User: A tryptophan near the start of the target chain marks one edge of the site on this bacterial HEAT repeat domain-containing protein. How do swaps in a 64-residue minibinder affect its fit there?

Target: MHFWVVQNKTVPNEILEELTNSDEWRVRHMIASKNKITETIQKKLAIDREVLVRSSIARNKKVKLSVLLLLINDEDEEIRNMAKERIFKGEYNE

Starting binder: QMSIEEMAERFARILVTGDDDDDDDDFAEFKSKFSSESDRQEFIRYLAEKLRKYLIKKFSSASQ

A model of the two together, with the target as the first chain:
Amino acid sequence: MHFWVVQNKTVPNEILEELTNSDEWRVRHMIASKNKITETIQKKLAIDREVLVRSSIARNKKVKLSVLLLLINDEDEEIRNMAKERIFKGEYNE
Amino acid sequence: QMSIEEMAERFARILVTGDDDDDDDDFAEFKSKFSSESDRQEFIRYLAEKLRKYLIKKFSSASQ
């Protein structure tokens, strides 16, 4: 069990990971919109069933290159184009 | 030092409000999906209840 520190602005990663399993897309969308999420969470949400969740990952300010590389094959054209543009411009992390 | 219910509510409020790193357009777009403050508070309550159930289950397993 991870050490949990409750502060005004910190939520343990274990909680974030659990919330990626929510049946409620609004919860998963919220997680995808957060900048303090791990590459593991980004990868999971990049293949989410809900296009709005995947789109949030594609726009995420802290998105990893490895995650954008998943999104260049997305079924949604807008997501594919966004991922390709960000890779071309170097607008990613790592 | 904090009860499970208090912890779940605090986590839910932190997540929905956002932190210092969540002050960009993407998180603002998420927050724009709430139709009212009442809708936002209802979402926080929903999230807190889900977290409370998760935490109760987690701590019950750990106590064995």
């Amino acid at each position: 069990m991870h050490f949990w520190v409750v502060q005004n602005k910190t939520v343990p990663n274990e909680i974030l990971e659990e919330l990626t399993n929510s049946d409620e897309w609004r919860v998963r969308h919220m997680i995808a919109s957060k900048n303090k999420i791990t590459e593991t969470i980004q990868k999971k949400l990049a293949i989410d069933r809900e296009v709005l969740v995947r789109s949030s990952i594609a726009r995420n300010k802290k998105v990893k290159l490895s995650v954008l590389l998943l999104l260049i094959n997305d079924e949604d054209e807008e997501i594919r184009n966004m991922a390709k543009e960000r890779i071309f411009k170097g607008e990613y992390n790592e | 030092q904090m009860s499970i219910e208090e912890m779940a509510e605090r986590f839910a409020r932190i997540l929905v409000t956002g932190d210092d790193d969540d002050d960009d357009d993407d998180f603002a777009e998420f927050k724009s999906k709430f139709s009212s403050e009442s809708d936002r508070q209802e979402f926080i309550r929903y999230l807190a209840e889900k977290l409370r159930k998760y935490l109760i289950k987690k701590f019950s397993s750990a106590s064995q």

Advisor: The binder meets the site with three helices and an acidic loop. All structures and binding effects here are computed, not measured.

User: Is Asp22→Ile/Phe34→Trp neutral for binding?

Advisor: No, it is predicted to be highly detrimental. Binder Asp22 loses its salt bridge to target Lys34 and hydrogen bond to the Asn35 backbone, neither of which isoleucine's side chain can make. Trp34 loses phenylalanine's contact with target Arg26, and the binder shifts position.

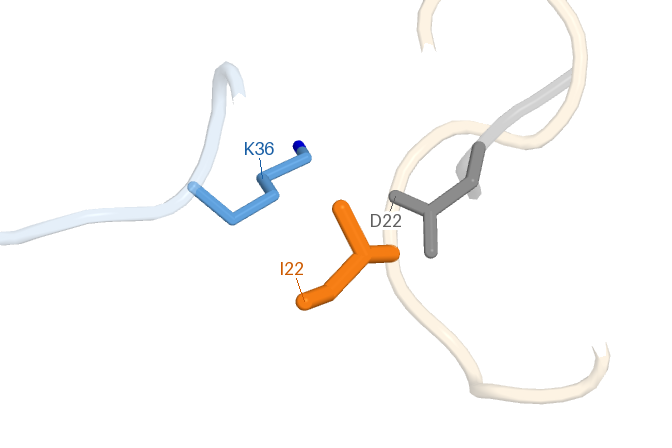
Asp22→Ile near target Lys36, with the old binder overlaid on the new pose: old side chain gray, new orange, target blue. The close-ups each come from a single predicted structure, whose polar contacts are dashed; the text follows the consensus of the predictions, so the two can differ.

User: Does Glu9→Arg/Lys33→Thr lose or gain affinity?

Advisor: It gains predicted affinity and becomes the best design so far. Binder position 9 has no lasting contact either way, and Thr33 only grazes target Arg26 and His29, where lysine rested against His29. These contacts don't explain the gain.

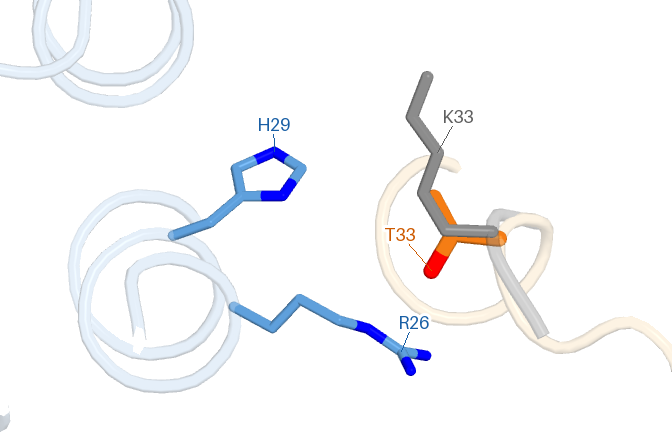
Lys33→Thr beside target Arg26 and His29.

User: Building on that, is Leu15→Ile/Phe27→Tyr beneficial?

Advisor: No, the prediction is worse. Binder Ile15 keeps leucine's contacts with target Val11, Met30 and Lys34 and adds Leu16, while Tyr27 keeps phenylalanine's partners. The contacts leave the loss unexplained.

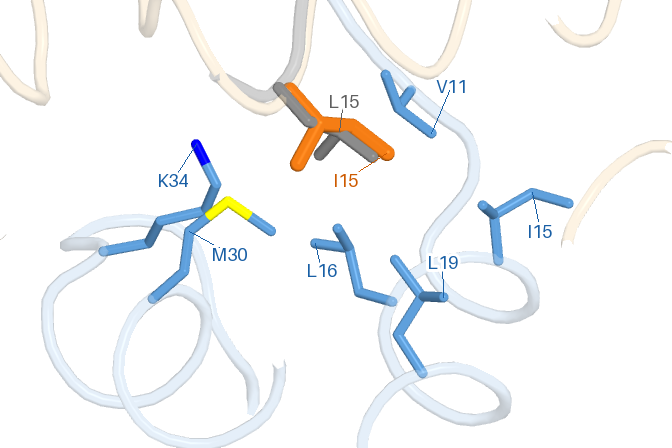
Leu15→Ile among target Val11, Leu16, Met30 and Lys34.

User: What happens to binding with Asp24→Asn/Asp26→Arg?

Advisor: It likely stays put, so neither swap is kept. Binder Arg26 trades aspartate's hydrogen bond to the target Lys61 backbone for bonds to Ala32, Ser33, Asn35 and Ser56. Binder Asn24 loses the hydrogen bond to target Asn35, so gains and losses may cancel.

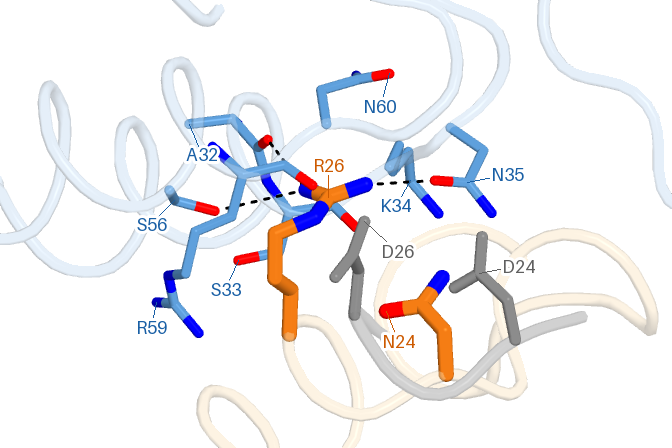
Asp24→Asn/Asp26→Arg near target Ser33, Asn35, Ser56 and Arg59.

User: Is Leu51→Ile/Phe59→Ala a neutral change?

Advisor: Yes, it is predicted to be about neutral, and is not kept. Binder Ile51 adds target Ile15 to leucine's contact with Leu19, while little Ala59 cannot reach target Met1 and Trp4 as phenylalanine does.

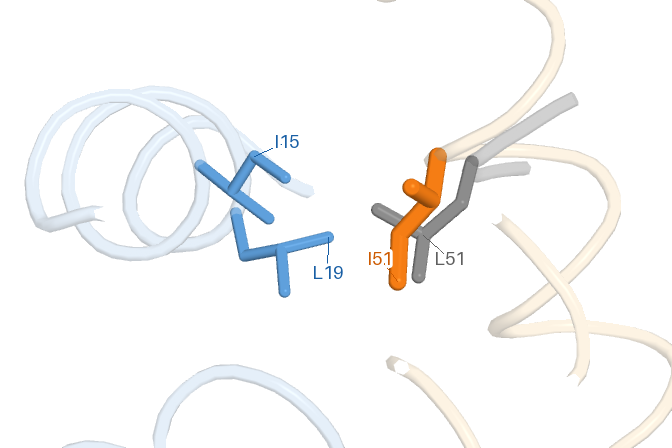
Leu51→Ile beside target Ile15 and Leu19.

User: Does Asp22→Leu/Phe30→Val raise or lower affinity?

Advisor: It lowers predicted affinity sharply. Binder Leu22 gives up aspartate's salt bridge, here to target Lys36. The smaller Val30 still touches target Met30 but loses His29, and binder Phe27 comes away from target Ser33 and Lys34.

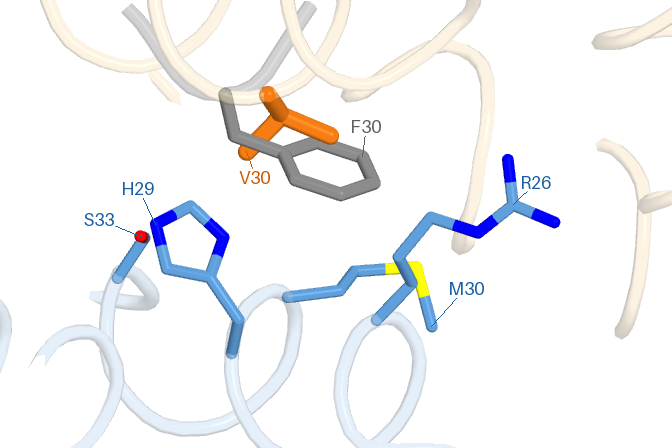
Phe30→Val near target His29 and Met30.

User: Does Met7→Asp/Ile14→Leu help engage the target?

Advisor: No, it is predicted to hurt. Binder Leu14 meets target Val11 as isoleucine does, but Asp7 loses methionine's contact with target Val6. A short, charged side chain probably suits that greasy surface poorly.

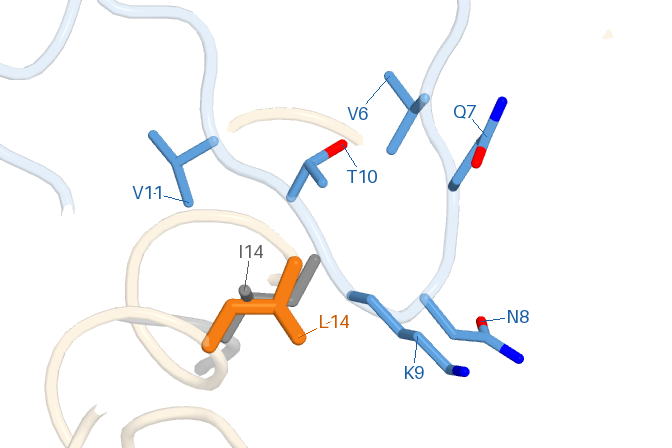
Ile14→Leu beside the target loop from Val6 to Val11.

User: How does binding respond to Asp26→Asn/Leu51→Ile?

Advisor: It likely goes up, making this the best design so far. Binder Asn26 leaves the target Lys61 backbone, rests on Ser33 and hydrogen-bonds to Arg59 and the Ser56 backbone; its amide can both donate and accept. Binder Ile51 again adds target Ile15. Neither swap is tested alone, so the credit belongs to the pair.

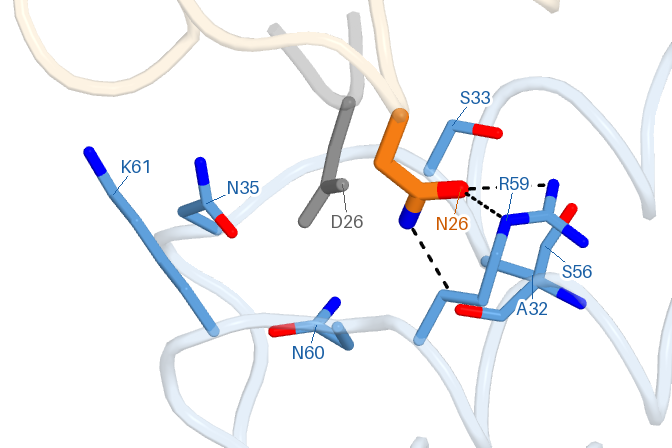
Asp26→Asn among target Ser33, Ser56, Arg59 and Lys61.

User: With those in place, is Phe11→Thr/Phe59→Ala neutral?

Advisor: Yes, roughly neutral in the prediction, and it is not kept. Binder Thr11 retains target Val11 but loses Val6, Pro12 and Ile15, and Ala59 loses target Trp4. A new hydrogen bond from Thr11 to Trp4 may partly compensate.

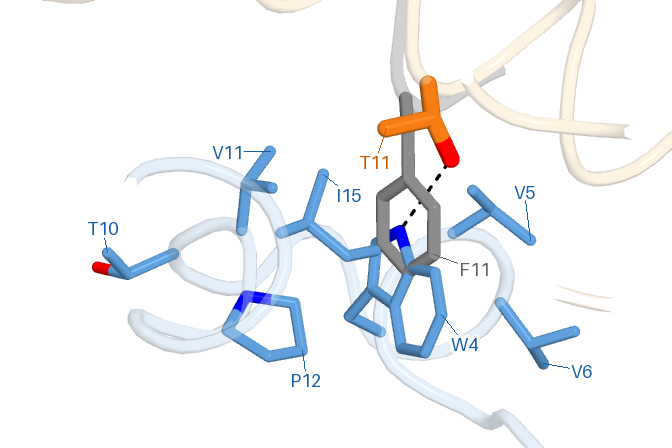
Phe11→Thr near target Trp4, Val6, Val11 and Pro12.

User: Is affinity lost or gained with Val16→Gly/Asp22→Ala?

Advisor: It is predicted to be lost. Binder Ala22 drops the bonds to target Lys34 and Asn35, although binder Asp20 and Asp21 pick up similar ones. Binder position 16 only brushes target Met30 either way, but glycine may loosen its helix.

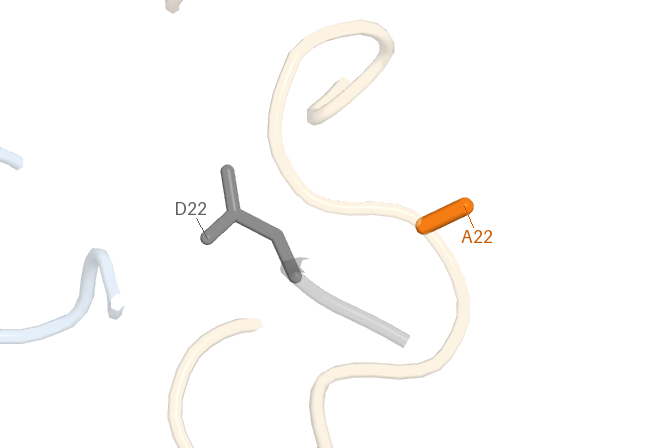
Asp22→Ala, with the old binder overlaid on the new pose and no target residue close enough to draw.

User: Can Phe43→Ile/Tyr46→Leu be regarded as beneficial?

Advisor: No, it is predicted to be very damaging. Both of these third-helix rings cover target Val27, and Phe43 also reaches Met30. Ile43 keeps only target Arg26 and Leu46 only Glu24, suggesting that smaller side chains leave the hydrophobic patch uncovered.

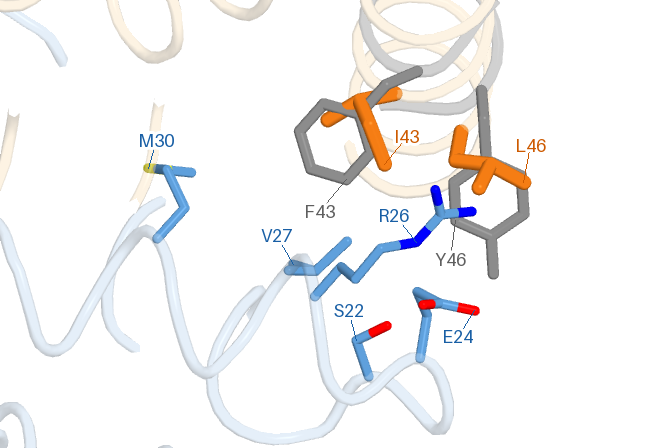
Phe43→Ile/Tyr46→Leu near target Glu24, Arg26, Val27 and Met30.

User: What happens with Phe34→Glu/Phe43→Lys?

Advisor: Binding likely falls a long way. Binder Glu34 loses the ring's contact with target Arg26 and forms no salt bridge in return. Binder Lys43 loses target Arg26, Val27 and Met30, plausibly because a positive charge fits poorly between an arginine and nonpolar residues.

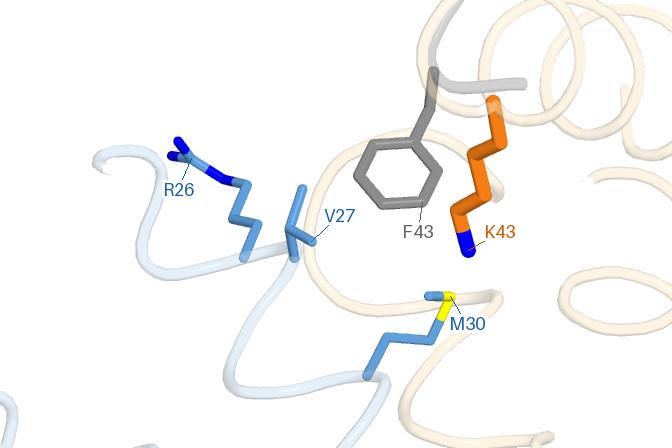
Phe43→Lys near target Arg26, Val27 and Met30.

User: Does Leu15→Gln/Asp39→Asn leave binding unchanged?

Advisor: No, predicted binding is much weaker. Binder Gln15 keeps leucine's contacts but puts a polar amide against target Val11, Leu16 and Met30. Uncharged Asn39 loses aspartate's salt bridge to target Arg26. Either could be costly.

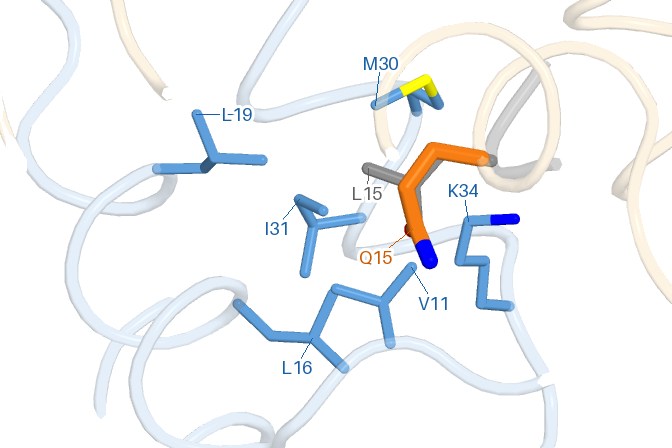
Leu15→Gln among target Val11, Leu16, Met30 and Lys34.

User: Does Asp22→Ser/Lys58→Glu gain or lose affinity?

Advisor: Neither, by prediction, so it is not kept. Binder Ser22 gives up the salt bridge to target Lys34 but still hydrogen-bonds to Asn35. Binder Glu58 stays on target Trp4 and loses the salt bridge to Glu14. Both bridges appear dispensable here.

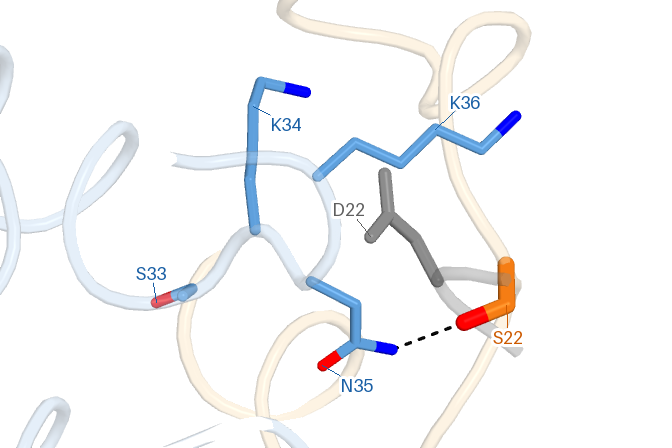
Asp22→Ser near target Lys34 and Asn35.

User: Is Asp22→Ser/Leu55→Ala beneficial?

Advisor: No, it is predicted to be inconsequential and is not kept. Binder Ser22 only skims target Asn35, while binder Asp20 takes over the bridge to target Lys34. Binder Leu55 has little contact with target Ile15 for alanine to lose.

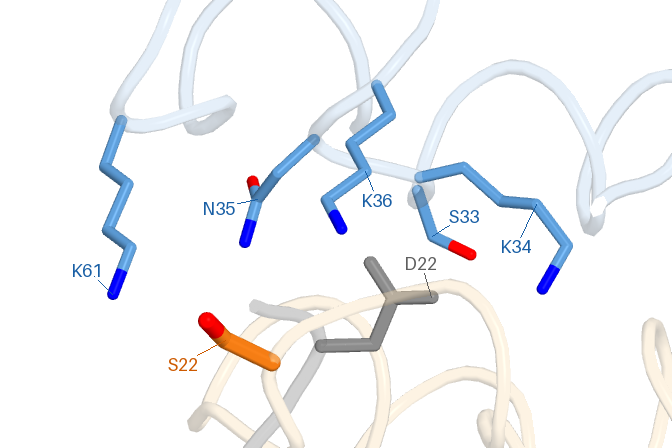
Asp22→Ser near target Lys34, Asn35 and Lys36.

User: What does Phe11→Thr/Phe27→His do to binding?

Advisor: It likely goes down. Binder Thr11 keeps only target Val11, and His27 merely brushes target Ser33 and Lys34, where phenylalanine sits snugly. Thr11 is tolerated alongside Ala59, which points toward the more polar His27, though Thr11 also lacks its bond to target Trp4 here.

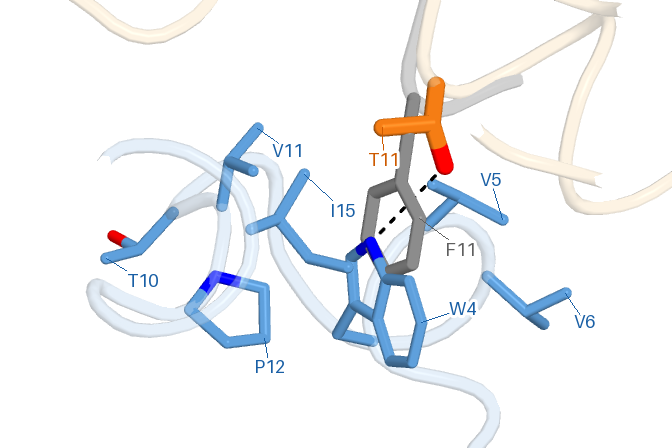
Phe11→Thr near target Trp4, Val6 and Val11.

User: Which design is best overall, and what does this target want?

Advisor: The best carries Glu9→Arg/Asp26→Asn/Lys33→Thr/Leu51→Ile. It is predicted to bind far better than the start, with a confidently modelled interface.

Final binder: QMSIEEMARRFARILVTGDDDDDDDNFAEFKSTFSSESDRQEFIRYLAEKIRKYLIKKFSSASQ

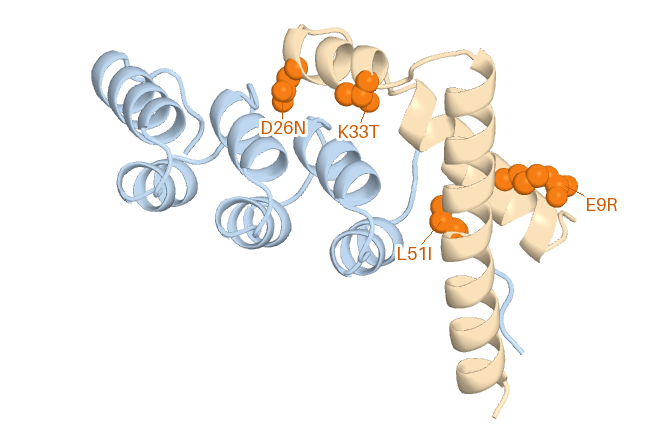
The final complex, target pale blue and binder pale orange, with side chains changed from the start as orange spheres.

The predictions favor hydrophobic cover for target Val11, Val27 and Met30, supplied by binder Leu15 and the rings of Phe30, Phe43 and Tyr46, with Phe27 against target Ser33 and Lys34. Target Arg26 appears to want both a ring and an acid, binder Phe34 and Asp39.

Toward the edges, they favor binder Asn26 by target Ser56 and Arg59, together with Ile51 on target Ile15 and Leu19. Binder position 22 seems to suit a small polar residue, aspartate or serine, facing target Asn35. Binder positions 55, 58 and 59 look more forgiving.

Because every swap comes paired, individual roles remain inferences. The predictions argue against nonpolar residues at binder position 22, shrinking or charging the central rings, and placing polar side chains at binder positions 7 and 15.